# Minibinder mutations at a phosphoglycerate kinase surface

A tryptophan distinguishes this site on phosphoglycerate kinase from Pseudomonadota: side chains from two binder helices and the loop between them gather around its ring. The binder is a 66-residue minibinder. Every structure and binding effect described here is computed, not measured.

Target sequence: MSLWLARHAQPLVAPGICYGATDMAADAQLTLQAARALALELPLGIAVRVSPLRRCQQLAEALQAERHDLHFTTDMRLREMDFGLWEGVAWTDIPRAAIDAWTADFAQHRFGGQESANEVLERVASAWDALHALHDTLWIAHSGIAQAATLLHQGMRHISRAEDWPLSKLPYGGWVRF

Starting binder: DDDDLEEFLQKLIDIASRLDDDSEEAKDKVSVLYIMADQMTKDQIIEFFVRLLEENGLGEYFLKKL

Backbone model:
């Protein structure tokens, strides 16, 4: 059994804007390119779980058009971190006090008021625990979810400090296996 | 050059995380900056990195390593 994790294509958002829960679309052409490349690699009949966010649903729809053998299920646990009050705000416009509060307690502080890193890790862990031992699964999701999956693969279900969070970045339209 | 600047900032981040075991706060700030950088412009990355150096008294030390 292995988990495949694909990141959505480049989102249609201005550079430097904070976003997670904001339901923006991804670039249509880059989405098609990613779907076609991924379709060539996926095992027959792989079970697919998809973030509810439009940018991920677009990739799933494009992939479904290429692979009629795949079964897609929306999974709310795969949504990106909700940055709350800071959604849609340029990073440099977020008050210094808010950034300082986040860095002082990255693991538990709810940046923007909605979710902490450990709360995201907890919901991704629930999705991880539901993986079949004998079946390959594809997650279509986000950078933060790929990072959470990396921690879970290493056996870490909670973090204590920001330094614990993975710094590796999955490119837009790329994928990784665990 | 954009690639040179990102390489430069990564070197500073790496140096900071290696050189100050007693500054766990500084290490966490570096990690958060790196996490935020995924969505940031290069100008924003520079601005936050300068804030980090100034807030932690690390600017003089890191300039010496450049």
């Amino acid at each position: 059994m292995s988990l495949w994790l694909a990141r959505h294509a480049q989102p249609l958002v201005a550079p430097g804007i904070c976003y997670g829960a904001t339901d923006m679309a991804a670039d249509a052409q880059l989405t098609l390119q990613a779907a076609r490349a991924l379709a060539l690699e996926l095992p027959l009949g792989i079970a697919v779980r998809v973030s509810p966010l439009r940018r991920c649903q677009q990739l799933a729809e494009a992939l479904q058009a290429e692979r009629h053998d795949l079964h897609f299920t929306t999974d709310m646990r795969l949504r990106e971190m909700d940055f709350g009050l800071w959604e849609g705000v340029a990073w440099t416009d977020i008050p210094r006090a808010a950034i300082d509060a986040w860095t002082a307690d990255f693991a538990q502080h709810r940046f923007g008021g909605q979710e902490s890193a450990n709360e995201v890790l907890e919901r991704v862990a629930s999705a991880w625990d539901a993986l079949h031992a004998l079946h390959d699964t594809l997650w279509i999701a986000h950078s933060g979810i790929a990072q959470a999956a990396t921690l879970l693969h290493q056996g870490m279900r909670h973090i204590s400090r920001a330094e614990d969070w993975p710094l590796s970045k999955l490119p837009y339209g790329g994928w990784v296996r665990f | 050059d954009d690639d040179d600047l990102e390489e430069f900032l990564q070197k500073l981040i790496d140096i900071a995380s290696r050189l100050d075991d007693d500054s766990e706060e500084a290490k966490d700030k570096v990690s958060v900056l790196y996490i935020m950088a995924d969505q940031m412009t290069k100008d924003q990355i520079i601005e936050f990195f300068v804030r980090l150096l100034e807030e932690n008294g690390l600017g003089e030390y890191f300039l010496k390593k450049l």

The tryptophan is the target's W91. Binder helix 2 runs from the target's R161 and A162, past W102 and F106, to Y19 and W91, while helix 3 faces T92 and R96. All mutations are in the binder, and each mutant is built on and compared with the current lead, initially the starting design.

## V32→I and R51→F

This mutant's predicted grip on the target loosens. I32 touches the same target residues as valine: W102, T103 and F106. F51 removes a like-charge pairing with the target's R96, but binder Q44 and F48 lose some packing. Neither mutation can be blamed individually.

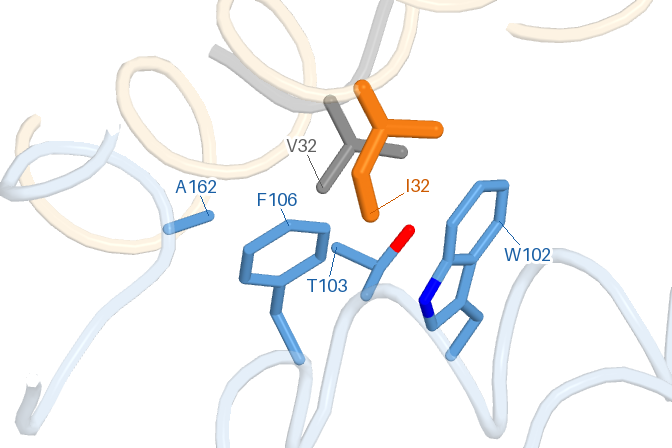
V32→I near the target's W102, T103 and F106, with the old side chain gray, the new one orange and target residues blue. Here and below, any dashes link polar atoms that lie close in one sampled model; the text follows the consensus of the predictions, so the two can differ.

## Q44→L

Q44→L is classified as strongly affinity-reducing in the prediction. In helix 3, glutamine hydrogen-bonds to the target's G16 backbone and rests against G16 and T92. The mutant has no reliable pose, plausibly because leucine cannot supply that bond.

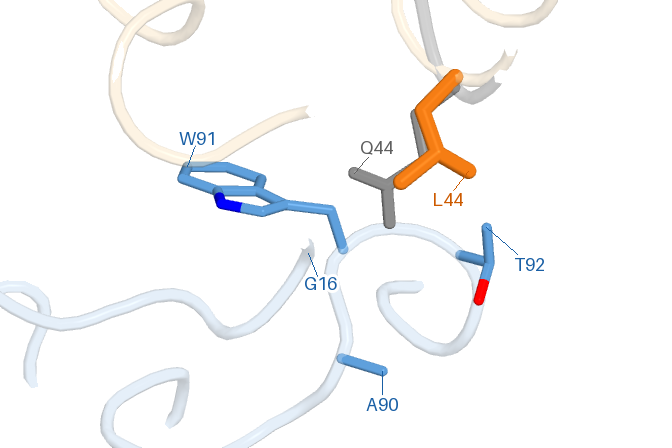
Q44→L beside the target's G16, W91 and T92.

## Q44→E and E47→L

The computed outcome is a loss of binding. E44 still touches the target's T92 but loses the G16 bond, suggesting a need for glutamine's hydrogen-bond donor. E47 only grazes T92 and L47 has no stable contact, though it may share responsibility.

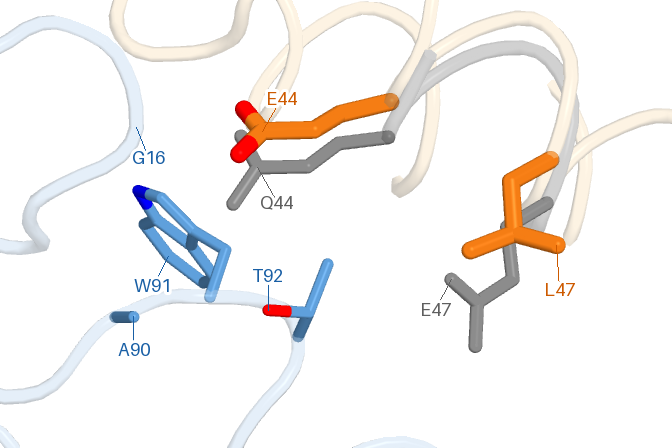
Q44→E and E47→L near the target's G16, W91 and T92.

## M36→V

Per the model, M36→V probably makes little difference to affinity. Valine keeps methionine's contacts with the target's W91 and W102 but no longer reaches I99. A shorter nonpolar side chain seems sufficient, and the current lead stays.

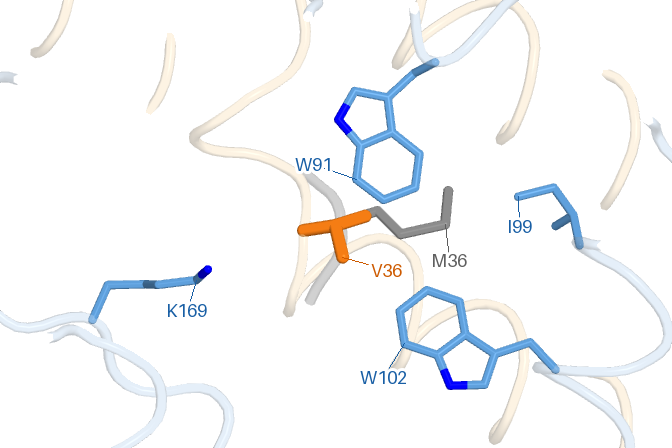
M36→V among the target's W91, I99 and W102.

## Q39→M and M40→W

According to the structural model, this pair sharply decreases binding. Q39 hydrogen-bonds to the target's W91 and the G16 and Y19 backbones, while loop residue M40 leans on W91. No dependable pose emerges, perhaps because methionine lacks the amide, tryptophan crowds the site, or both.

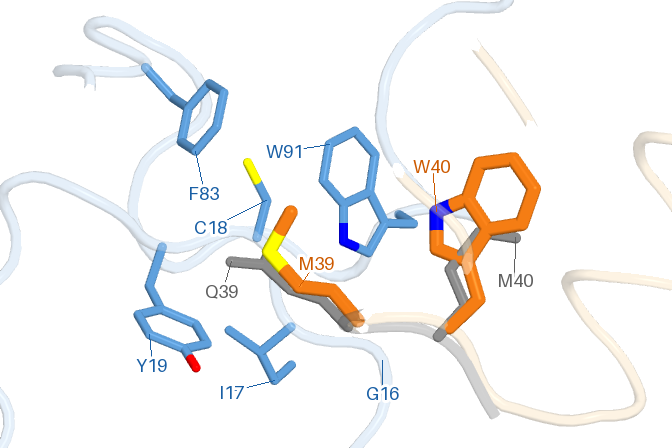
Q39→M and M40→W near the target's G16, Y19 and W91.

## M36→E and M40→L

The predicted grip loosens greatly, and the binder cannot be placed with confidence. Both methionines had touched the target's W91. Burying glutamate among W91, I99 and W102 is a likely cost, but L40 is not tested alone.

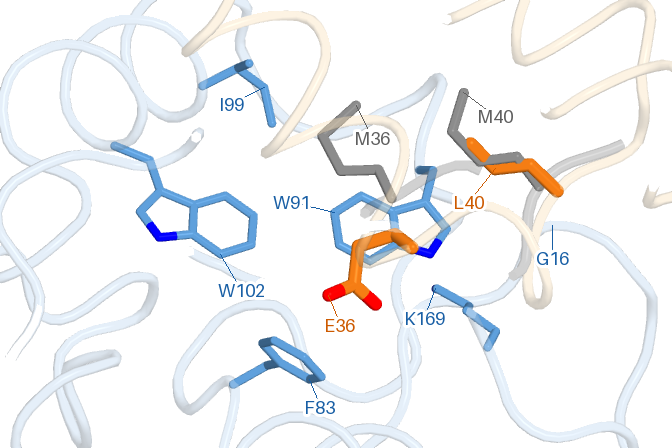
M36→E and M40→L near the target's W91, I99 and W102.

## M36→V and R51→L

This mutant is classified as affinity-neutral in the prediction. V36 again touches both target tryptophans. L51 trades arginine's packing and like-charge pairing with the target's R96 for a backbone hydrogen bond. Since V36 alone is also neutral, arginine appears dispensable at 51.

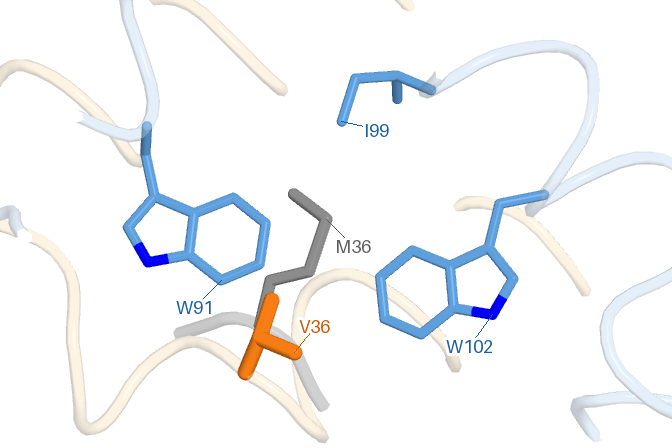
M36→V beside the target's W91, I99 and W102.

## S31→R and Q39→E

The modelled outcome is a loss of binding. In helix 2, R31 extends serine's contact with the target's A162 to E163 and L167. E39 gives up its bonds to the target's G16 and W91, forming a salt bridge with R7 and hydrogen bonds with Y19 and Y172. The new contacts apparently do not make up for the old.

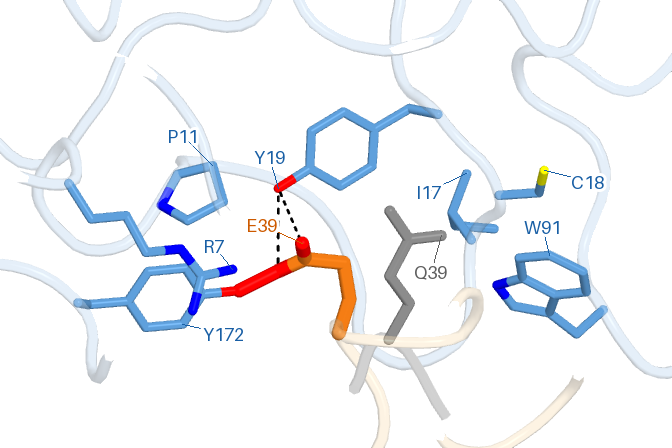
Q39→E among the target's R7, Y19, W91 and Y172.

## V32→A

Per the model, V32→A probably lowers affinity. Alanine still touches the target's T103 and F106 but falls short of W102. Valine's branches likely fill space against this aromatic patch that a lone methyl leaves empty.

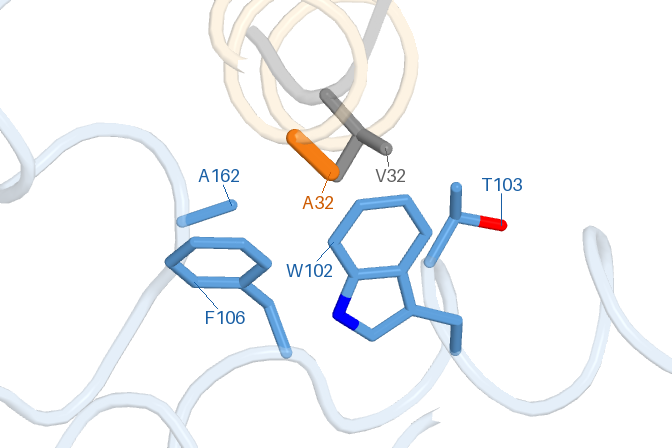
V32→A facing the target's W102, T103 and F106.

## Q39→E

According to the structural model, Q39→E alone greatly decreases binding, leaving no trustworthy pose. Glutamate has nearly glutamine's shape but adds charge and cannot donate a side-chain hydrogen bond. The neutral amide therefore seems important beside the target's Y19 and W91. The milder loss with R31 hints at partial compensation.

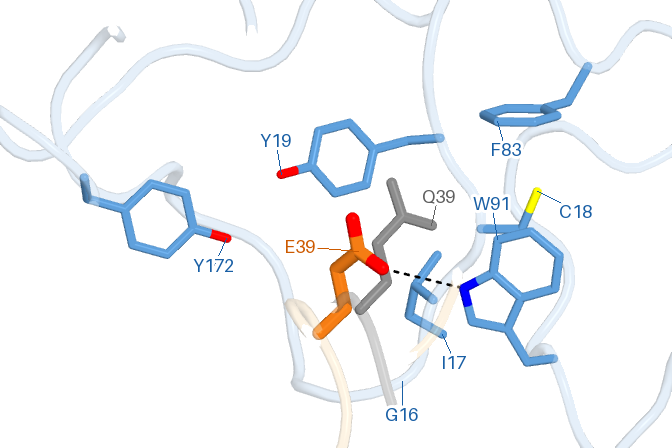
Q39→E near the target's G16, Y19 and W91.

## D28→I and M36→W

The computed grip loosens. I28 touches the target's A162 and E163 but loses aspartate's hydrogen bonds to their backbones and its R161 salt bridge. W36 keeps the target's W91 and W102, loses I99 and reaches E80 and F83. Lost polar contacts or added bulk could be responsible.

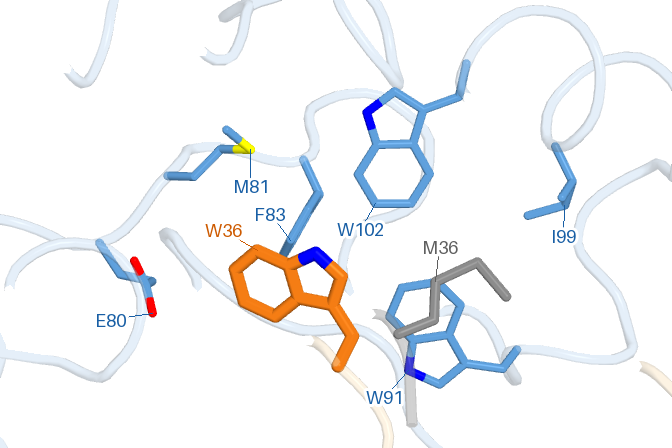
M36→W among the target's E80, F83, W91 and W102.

## I35→L and Q39→E

The prediction classifies this pair as strongly affinity-reducing. I35 had nestled against the target's F106 and W165, and the mutant's placement is now uncertain. Q39→E does this by itself, so little can be learned about leucine.

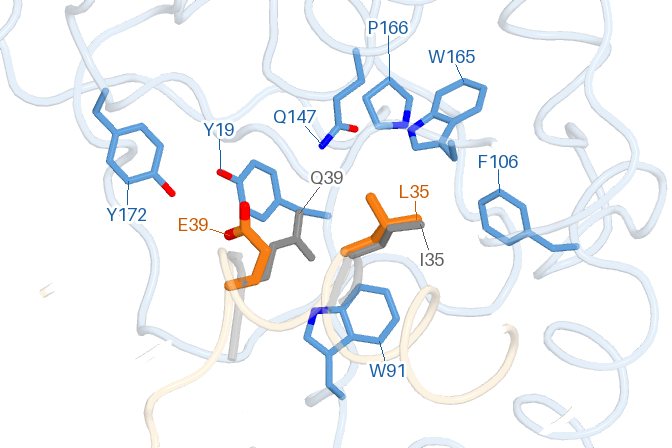
I35→L and Q39→E near the target's Y19, W91, F106 and W165.

## D28→N and E47→Q

The predicted outcome is a loss of binding. N28 hydrogen-bonds to the target's T103 and A162 backbones but gives up the R161 salt bridge, and binder E24 loses its backbone bond to R161. Q47, like glutamate, only brushes the target's T92. The changes around R161 are the likelier cause, though not isolated.

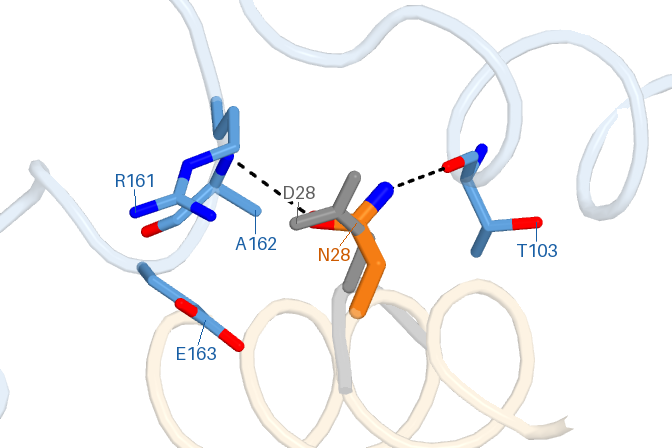
D28→N near the target's T103, R161, A162 and E163.

## F48→L and R51→M

Per the model, this pair probably lowers affinity. F48 covers the target's W91, T92 and I99, whereas L48 just skims W91. M51 touches the target's R96 and I99. Given that leucine is tolerated at 51, losing the broad ring at 48 is the likelier explanation.

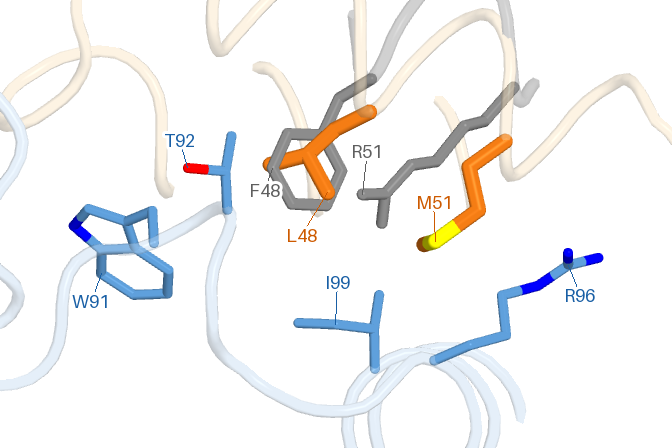
F48→L and R51→M near the target's W91, T92, R96 and I99.

## N56→T

According to the structural model, N56→T greatly increases binding. Neither side chain at this helix 3 position makes lasting contact with the target, so the contacts do not explain the gain. An effect on the binder's own fold is possible. This mutant becomes the current lead.

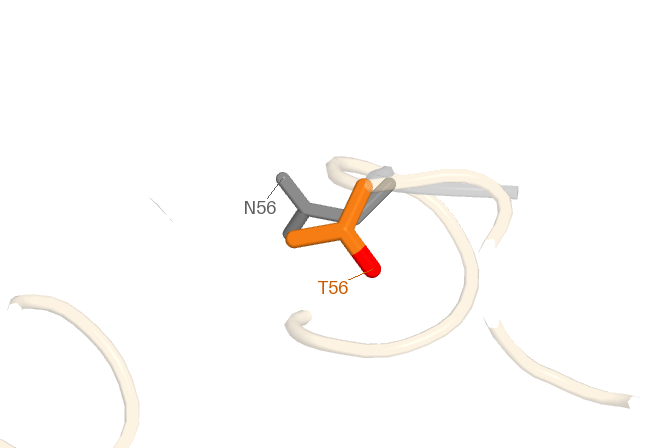
N56→T, with no target residue close enough to be drawn.

## S31→H and D38→E

The predicted grip tightens. Where serine only touches the target's A162, H31 hydrogen-bonds to the A162 and W165 backbones and lies against A162, E163 and L167. E38 preserves the salt bridge to the target's R7, while binder K27 and D28 each give up a contact. Histidine's polar ring plausibly suits this mix of exposed backbone and nonpolar surface, but neither mutation is tested alone. Both join T56 in the current lead.

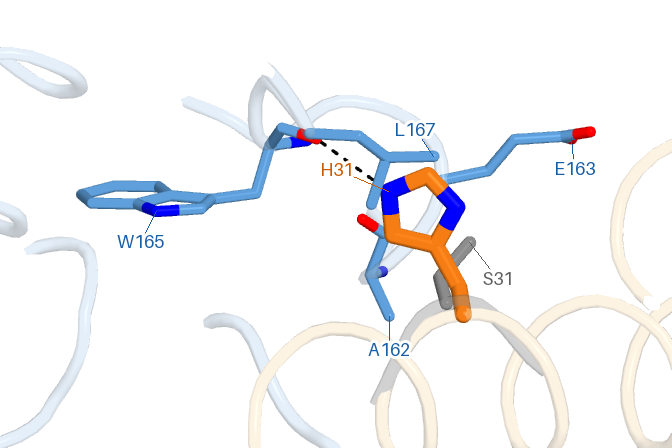
S31→H beside the target's A162, E163, W165 and L167.

## D28→R and E55→D

This mutant is classified as affinity-neutral in the prediction. R28 loses the salt bridge to the target's R161 but gains packing on T103 and A104 and a bond to the T103 backbone, perhaps an even trade. D55, like glutamate, sits near the target's similarly charged D100. Neither mutation is carried forward.

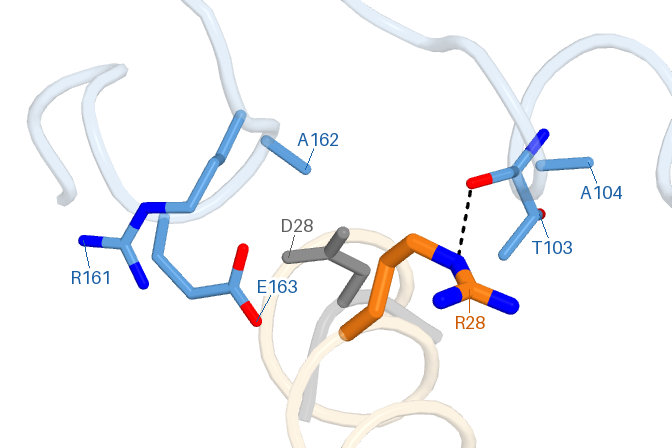
D28→R near the target's T103, A104, R161 and E163.

## The final design

The best design overall carries S31→H, D38→E and N56→T. Its modelled interface is confident, and it is predicted to bind far better than the start.

Final binder: DDDDLEEFLQKLIDIASRLDDDSEEAKDKVHVLYIMAEQMTKDQIIEFFVRLLEETGLGEYFLKKL

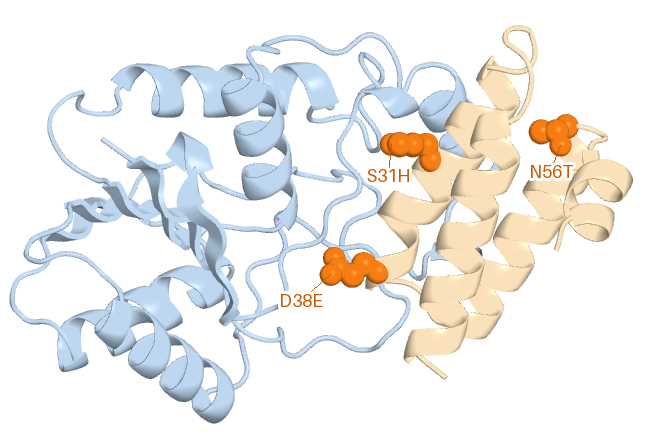
The final complex, with the target pale blue, the binder pale orange and side chains that differ from the start as orange spheres.

## What this target wants from a binder

The predictions favor glutamines at binder positions 39 and 44, hydrogen-bonding around the target's G16, Y19 and W91. Beside them they favor nonpolar cover for the aromatic surface: valine at 32, methionine or valine at 36, and probably phenylalanine at 48. I35 and M40 also pack here, though neither is varied alone.

Toward the edges, the favored design pairs histidine at 31, against the target's A162 and W165 backbones, with glutamate at 38, facing R7. Aspartate at 28 meets the target's R161, but that salt bridge appears replaceable. Position 51 tolerates leucine, and threonine is favored at 56 despite making no steady contact.

The predictions argue against glutamate at 39, leucine at 44 and alanine at 32. With less certainty, because they come from paired mutations, they also disfavor charge or great bulk at 36, glutamate at 44, a smaller side chain at 48, and isoleucine or asparagine at 28.